# Side-chain choices for a minibinder against a PaaI family thioesterase

The target is a bacterial thioesterase of the PaaI family. The site combines an exposed β-strand, the face of a neighboring helix and a long loop near the N-terminus.

Target sequence: MENPSLPDLENWNPGADPLMQTMGFVRLLATDPEEGRACVEFEAKRHQCHSGNVIQGGFVTGWIDNAMATAVLLKTDFERVVMSLEIKVSFYRATNPGRVVAEGWVERIGKRTAFTAGLLRTPEGEILARATSTIMLGSAGK

The starting minibinder, 77 residues long: MRIITALEPFEEGGYRQQPVRVELDDGRVVEIVLARFLDAPPSELPRLVRQHLRLARAFGGFVELSPEAQRRLEAAR

A model of the two together, with the target as the first chain:
């Protein structure tokens, strides 16, 4: 918590974390802590579809939320607790199984609140969804 | 932690990749890649490495090295 432990590197398997495995995490593509930006690659998988070949909107939301929260963690150098208060997503196009990129960035940050924006796109740049979020910044320890 | 080696950044997939060999406080040595939009000055590397290690915890481990990053780190040993 205040002194987070490092993972066990000898036995670490990137695909073994159940949450990140469920989300389909692939890699970090880029970060910018100074500006508060992150680009994260995910693999959208068939089991995440509701009907037909369309990814359920909750996964789209979760991917963008991850990128937006990561941007705030980087901007604050992990010195603040990050808690999403509100996430709004506009779905522009169906997301299908395949590689996707979630981008998140800080638009405004104050003492207790961060405002972020983000998007989900294909690797080729086609925008699939856009999001904003209001994030509460807590102090370490509670 | 202590940076043992920071290789020259290279371009991959439209982003800057900087392979780094790091000694952790417990003596273990790990190899990571700092993925960025733009190259960072050397003075910022310790902060970026610490942030990468914290992100690895949040993502359940270190980001897997690309084949190119792995080749460059192996060549530098």
């Amino acid at each position: 918590m205040e002194n987070p432990s490092l993972p066990d590197l000898e036995n670490w398997n990137p695909g073994a974390d159940p949450l990140m495995q469920t989300m389909g995490f692939v890699r970090l593509l880029a970060t910018d802590p100074e500006e508060g930006r992150a680009c994260v690659e995910f693999e959208a998988k068939r089991h995440q579809c509701h009907s037909g070949n369309v990814i359920q909107g909750g996964f789209v939301t979760g991917w963008i939320d991850n990128a937006m929260a990561t941007a705030v963690l980087l901007k604050t150098d992990f010195e603040r607790v990050v808690m999403s208060l509100e996430i709004k997503v506009s779905f522009y196009r169906a997301t299908n199984p395949g590689r996707v990129v979630a981008e998140g960035w800080v638009e405004r940050i104050g003492k207790r609140t961060a405002f972020t924006a983000g998007l989900l796109r294909t690797p080729e740049g086609e925008i699939l969804a856009r999001a904003t979020s209001t994030i509460m910044l807590g102090s370490a320890g509670k | 932690m202590r940076i043992i080696t920071a290789l020259e950044p290279f371009e991959e997939g439209g982003y800057r990749q900087q392979p780094v060999r790091v000694e952790l406080d417990d003596g273990r040595v790990v190899e990571i890649v700092l993925a960025r939009f733009l190259d960072a000055p050397p003075s910022e590397l310790p902060r970026l490495v610490r942030q990468h290690l914290r992100l690895a915890r949040a993502f359940g481990g270190f980001v897997e090295l690309s084949p190119e990053a792995q080749r460059r780190l192996e060549a530098a040993r």

All structures here are modeled, and the effects on binding are estimates that no experiment has tested. Each variant is built on the best design so far, the incumbent, and compared with it.

## 1. Gln17→Phe and Arg36→Gly

With Gln17→Phe and Arg36→Gly, the binder's predicted affinity for the target rises. Both positions lie in binder strands. Gln17 only grazes the target's Leu29, whereas Phe17 packs against it, plausibly burying more hydrophobic surface. Position 36 makes only glancing contacts as either arginine or glycine.

Nearby, the binder's Ala35 gains contact with target Leu28, while its Phe37 loses contact with target Ala30, Arg37 and Cys39. Neither substitution can be credited alone, and both carry forward.

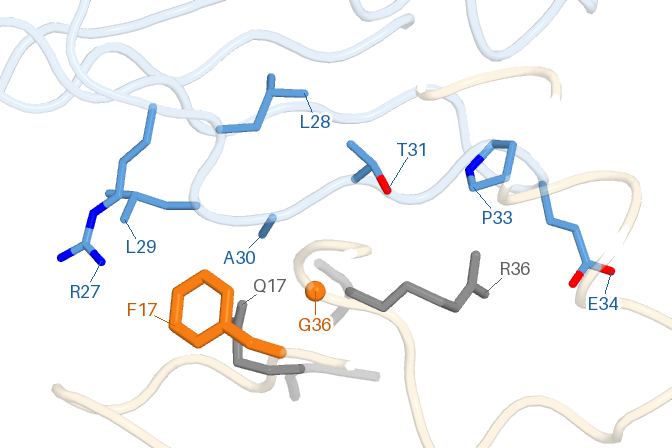
Arg36→Gly and Gln17→Phe, with old side chains in gray, new ones in orange and target residues, including Leu29, Ala30 and Thr31, in blue. In every panel, a dashed line is a polar contact in that particular model; only those that persist from model to model count as bonds in the text.

## 2. His52→Leu

Modeling suggests that His52→Leu greatly loosens binding relative to the incumbent. His52 sits on the binder's first helix and rests against target Thr31. With leucine, no reliable binding arrangement emerges, so there are no new contacts to inspect. Histidine's flat shape or polarity may be needed beside the threonine, and it stays.

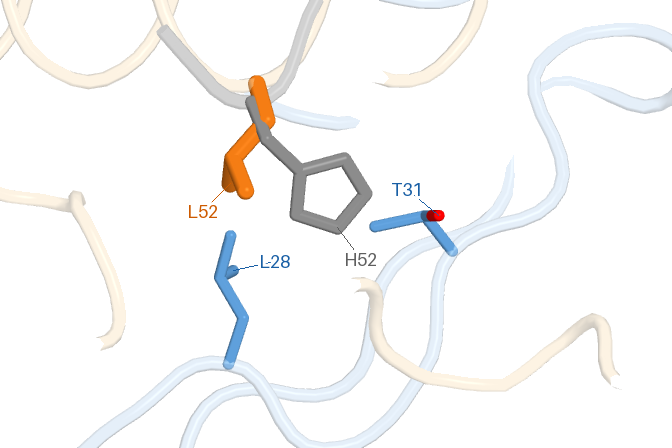
His52→Leu beside target Leu28 and Thr31.

## 3. Arg57→Val

Arg57→Val probably leaves the binder holding the target about as tightly, according to the model. This helix position lies against target Pro7 with either side chain, so that contact seems not to need a long, charged residue. The binder's Phe62 picks up target Leu9 without evident benefit, and the incumbent stands.

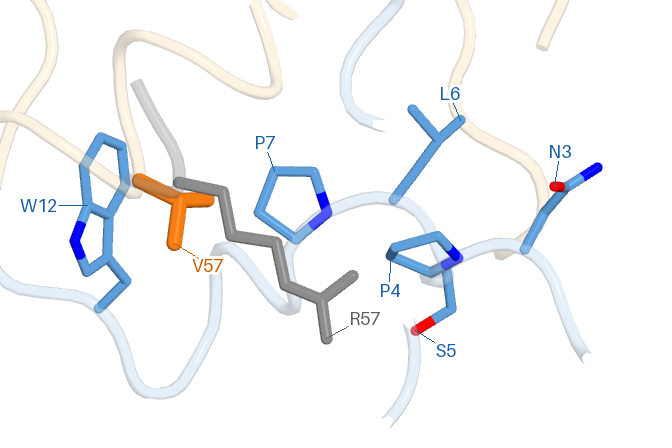
Arg57→Val with target Asn3 through Pro7, and Trp12.

## 4. Glu12→Gln and Phe59→Met

The variant with Glu12→Gln and Phe59→Met is expected to bind more weakly than the incumbent. Strand position 12 just brushes target Arg27 before and after. On the binder's helix, Phe59 contacts target Met20 and Asn66, while Met59 contacts Met20, Phe25 and Leu28. The binder's Leu48 also loses target Pro33.

A rigid ring may fill this largely hydrophobic patch better than flexible methionine, although the pairing prevents a firm attribution. Neither substitution is kept.

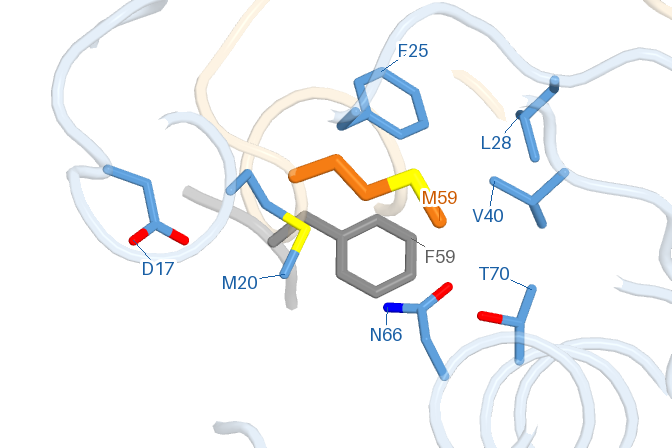
Phe59→Met among target residues including Met20, Phe25, Leu28 and Asn66.

## 5. Val63→Ser

Should Val63→Ser be adopted, the target is predicted to be held more tightly. Val63, in a binder loop, leans on target Phe25. Serine instead lies against target Arg27 and hydrogen-bonds to the backbone of Leu28. The binder's adjacent Glu64 now packs against target Val26 and forms a backbone-to-backbone hydrogen bond with it.

An exposed strand offers unpaired backbone groups, and a small hydroxyl side chain probably satisfies one while letting the loop settle alongside. Ser63 joins the incumbent.

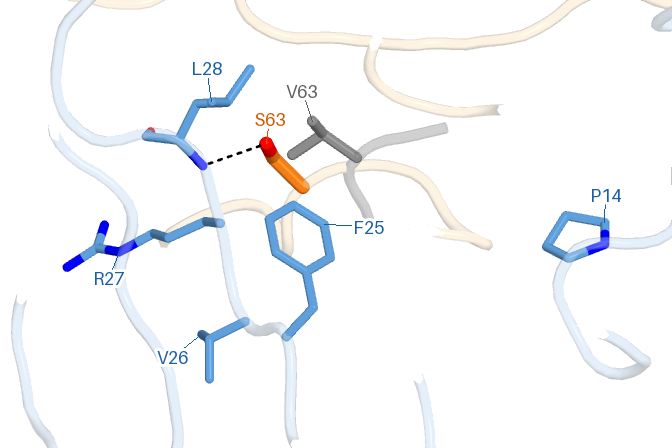
Val63→Ser with target Pro14 and Phe25 through Leu28.

## 6. Ala35→Pro and Phe62→Leu

With Ala35→Pro and Phe62→Leu, computed affinity falls. Pro35 preserves alanine's packing against target Leu28, Leu29 and Ala30 but loses its backbone hydrogen bonds to Thr31, consistent with proline's missing amide hydrogen. The binder's Gln51 also loses its contacts with target Leu74, Asp77 and Phe78.

In the binder loop, Leu62 keeps phenylalanine's contact with target Trp12 and adds Pro14, and the binder's Arg28 and Ala56 gain contacts on that same target loop. Broken strand pairing is a likely cost, though it is not isolated here. Both substitutions are dropped.

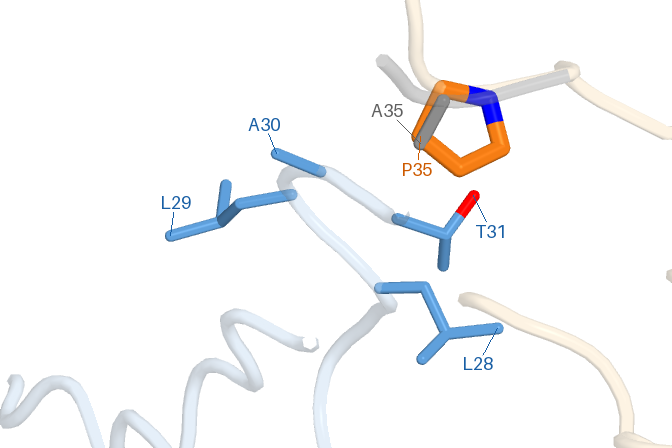
Ala35→Pro alongside target Leu28 through Thr31.

## 7. Arg57→Glu

The modeled complex suggests that Arg57→Glu leaves binding essentially unchanged. Glutamate rests on target Pro7 just as arginine does. Since reversing the charge makes so little difference, the contact probably depends on the carbons near the backbone. Arg57 remains.

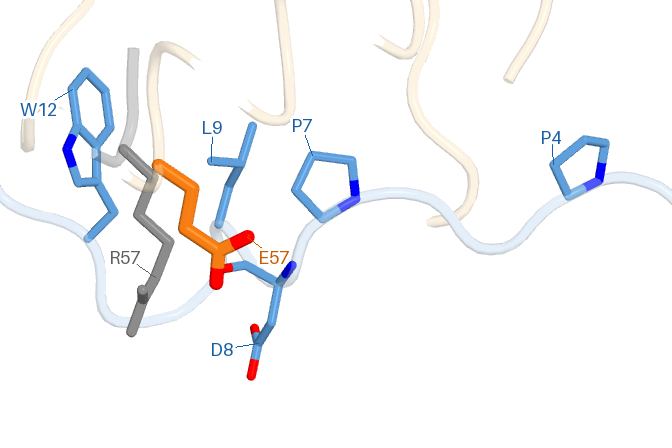
Arg57→Glu near target Pro4, Pro7, Asp8, Leu9 and Trp12.

## 8. Phe17→Trp and Ala35→Leu

Together, Phe17→Trp and Ala35→Leu are predicted to leave the binder gripping the target far less tightly. In the incumbent, both residues touch target Leu29, and Ala35 also pairs its backbone with target Thr31. The variant cannot be placed on the target with confidence. Enlarging two side chains around the same leucine may force the strands apart, but either could be responsible. The incumbent is unchanged.

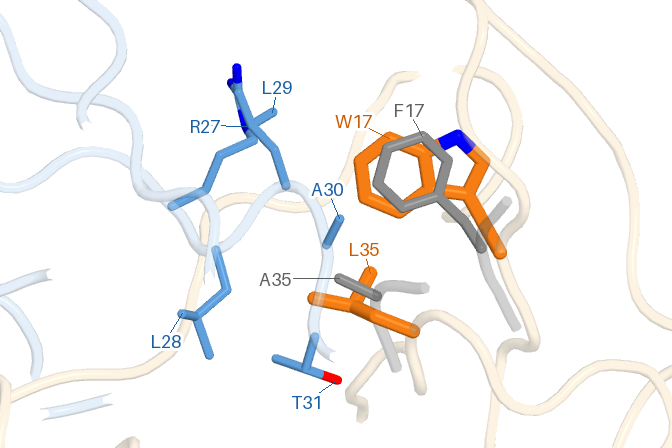
Ala35→Leu and Phe17→Trp with target Arg27 through Thr31.

## 9. Arg57→Ala

The Arg57→Ala variant is expected to bind on par with the incumbent. Even a methyl group maintains the contact with target Pro7. Elsewhere, the binder's Phe37 gains target Ala30 and its Ala56 gains target Trp12, with no clear net effect. Arginine stays, although valine, glutamate and alanine all appear to serve about as well.

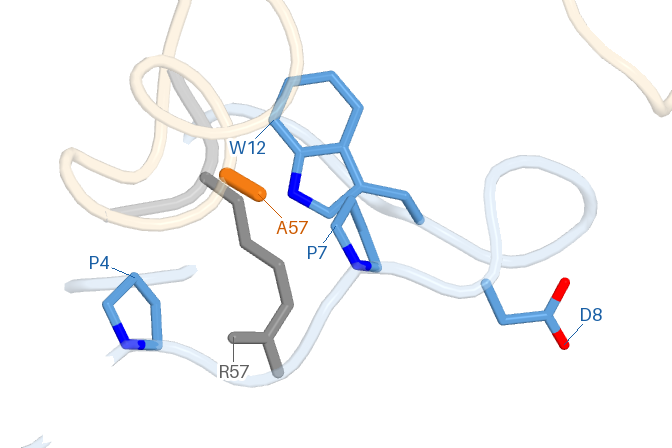
Arg57→Ala near target Pro4, Pro7, Asp8 and Trp12.

## 10. Ser63→Leu

Should Ser63→Leu be adopted, the modeled hold on the target weakens. Leucine contacts target Pro14, giving up serine's packing on Arg27 and its hydrogen bond to Leu28. The backbone bond between binder Glu64 and target Val26 disappears too, as does binder Phe59's contact with target Leu28.

New contacts from the binder's Phe37 and Phe62 do not compensate. Valine and leucine both trail serine, which suggests that this spot prefers a small hydrogen-bonding residue. Ser63 is retained.

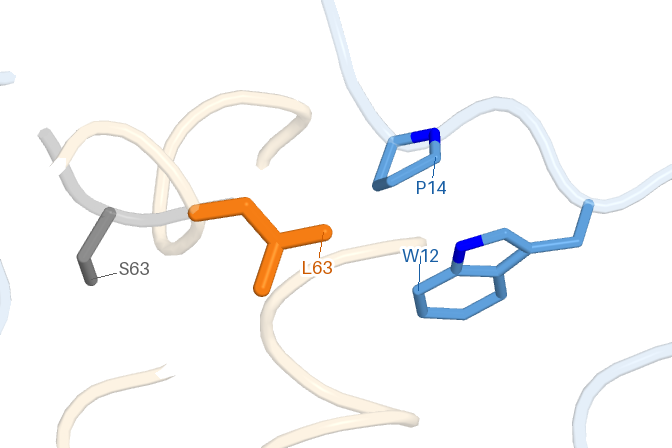
Ser63→Leu with target Trp12 and Pro14, the old binder overlaid on the new pose.

## 11. Arg50→Ala

With Arg50→Ala, predicted affinity stays roughly where it was. This helix arginine forms a salt bridge with target Asp77 in the starting design but has no consistent partner in the incumbent, so there may be little to lose. Alanine only skims target Leu6. Added contacts from the binder's Phe37, Ala56 and Arg57 bring no clear gain, and the substitution is not kept.

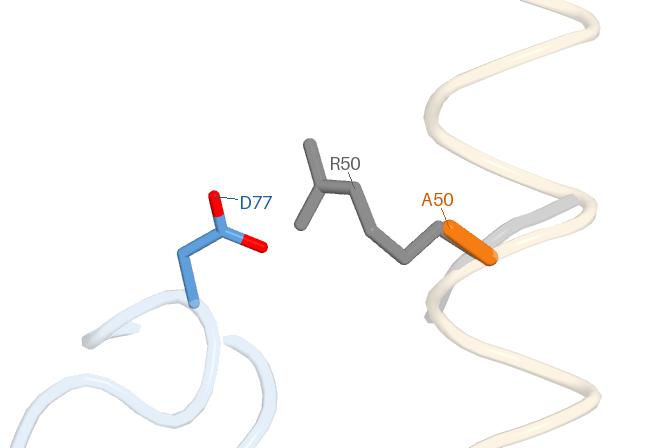
Arg50→Ala and target Asp77.

## 12. Phe62→Glu

The modeled complex indicates that Phe62→Glu loosens binding compared with the incumbent. Phe62 packs against target Trp12, whereas glutamate makes only marginal contact with Trp12, Pro14, Phe25 and Val26. A carboxylate is presumably a poor match for these nonpolar neighbors.

The binder's Leu24 and Arg28 also lose their contacts with target Leu9, although its Phe37 gains target Asp32. Phe62 stays.

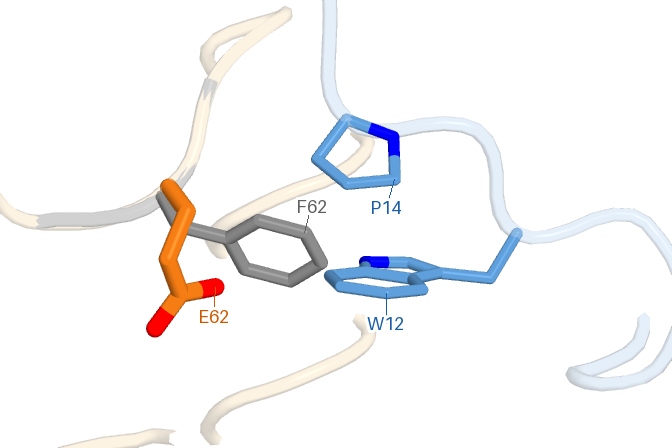
Phe62→Glu beside target Trp12 and Pro14.

## 13. Ala35→Lys and Gly60→Leu

Going by the prediction, Ala35→Lys with Gly60→Leu leaves the binder far more loosely bound. Ala35 fits closely against the target strand, and Gly60, in a binder loop, lightly touches target Trp12, Pro14, Asp17 and Met20. The variant gives no trustworthy complex. Either position may lack room for a large side chain, and the loop may need glycine's backbone freedom. Neither substitution carries forward.

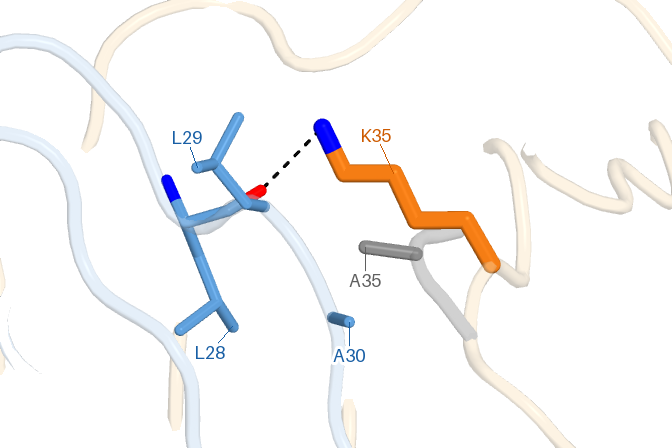
Ala35→Lys with target Leu28, Leu29 and Ala30.

## 14. Asp25→Val

The Asp25→Val variant is predicted to bind about as well as the incumbent. Asp25 sits in a binder loop with no stable target contact, and valine only just reaches target Glu10. Binder Ala56 gains target Trp12, but the side chain at position 25 appears to contribute little either way. Asp25 is kept.

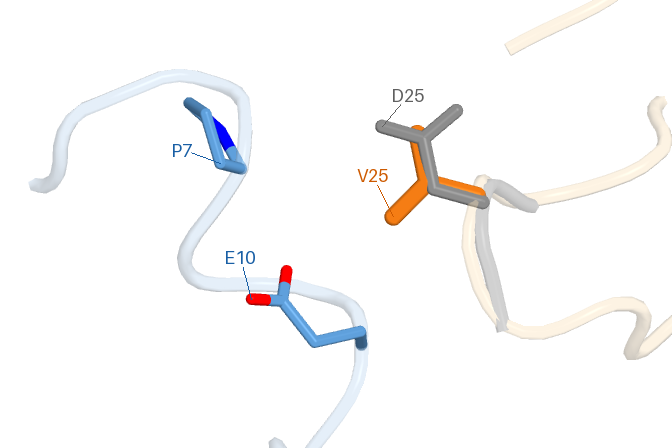
Asp25→Val near target Pro7 and Glu10.

## 15. Asp26→Gln

Should Asp26→Gln be adopted, the target is expected to be held more tightly. Asp26, in the same binder loop, hardly meets target Leu9 and Glu10. Gln26 packs against Glu10 and hydrogen-bonds to it through the backbone. The binder's Asp25 and Arg28 add backbone hydrogen bonds to that glutamate, and its Leu24 now packs against it too.

Removing a negative charge plausibly lets this acidic loop approach the target's carboxylate. This variant becomes the incumbent.

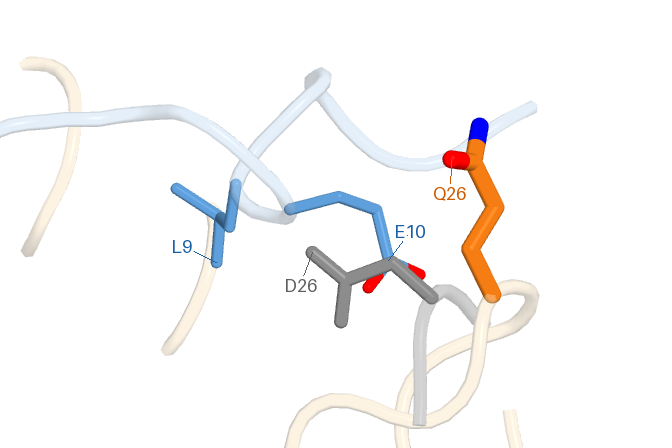
Asp26→Gln with target Leu9 and Glu10.

## 16. Leu24→Arg

With Leu24→Arg, computed affinity falls sharply. Leu24, on a binder strand, nestles against target Leu9 and Glu10, while arginine merely brushes Pro4, Leu6 and Leu9. Binder Met1 loses target Leu6, and the hydrogen bonds from binder Asp25 to target Glu10 and from binder Arg28 to target Leu9 vanish. A long, charged side chain probably disrupts the hydrophobic seat for the target's loop. Leu24 stays.

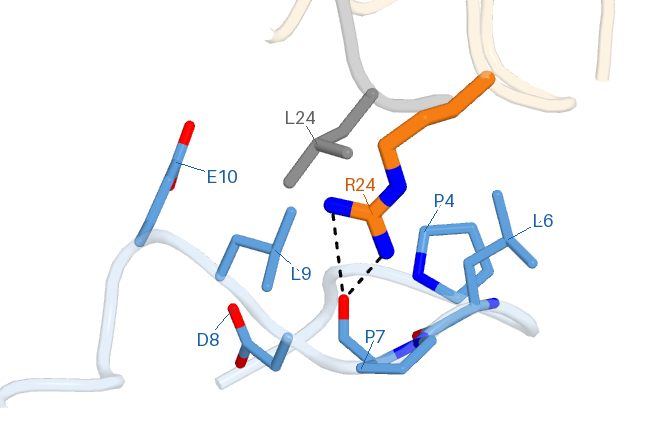
Leu24→Arg with target Pro4 and Leu6 through Glu10.

## The best design and what the target wants

The best design is variant 15, which carries Gln17→Phe, Asp26→Gln, Arg36→Gly and Val63→Ser. It is predicted to bind far better than the start, and its interface is modeled with confidence.

Final sequence: MRIITALEPFEEGGYRFQPVRVELDQGRVVEIVLAGFLDAPPSELPRLVRQHLRLARAFGGFSELSPEAQRRLEAAR

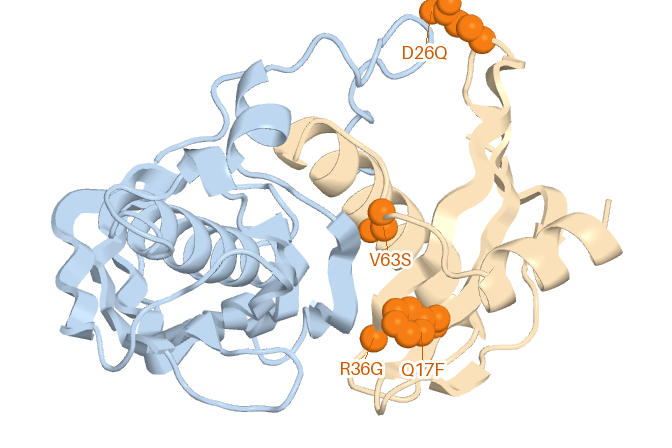
The whole final complex, with the target in pale blue, the binder in pale orange and side chains that differ from the start as orange spheres.

Along the target's exposed strand, the predictions favor backbone pairing supported by small side chains. The binder's Ala35 and Phe37 pair with target Thr31, its Glu64 pairs with target Val26, and its Ser63 hydrogen-bonds to the backbone of target Leu28. Binder Phe17 covers target Leu29, though its benefit is seen only together with Gly36.

Across the neighboring surface, the modeled interface uses hydrophobic Leu55 and Phe59 from the binder's helix, flanked by polar Gln51 and His52. At the target's N-terminal loop, the predictions favor nonpolar binder residues at 24 and 62, against target Leu9 and Trp12 respectively, and neutral glutamine at 26 beside target Glu10. Binder positions 25, 50 and 57 tolerate the substitutions tried.

The predictions argue against arginine at 24, glutamate at 62, leucine at 52 and hydrophobic residues at 63. Proline or bulk at 35, tryptophan at 17, methionine at 59 and leucine at 60 also look best avoided, with the caveat that each appears only alongside a second substitution.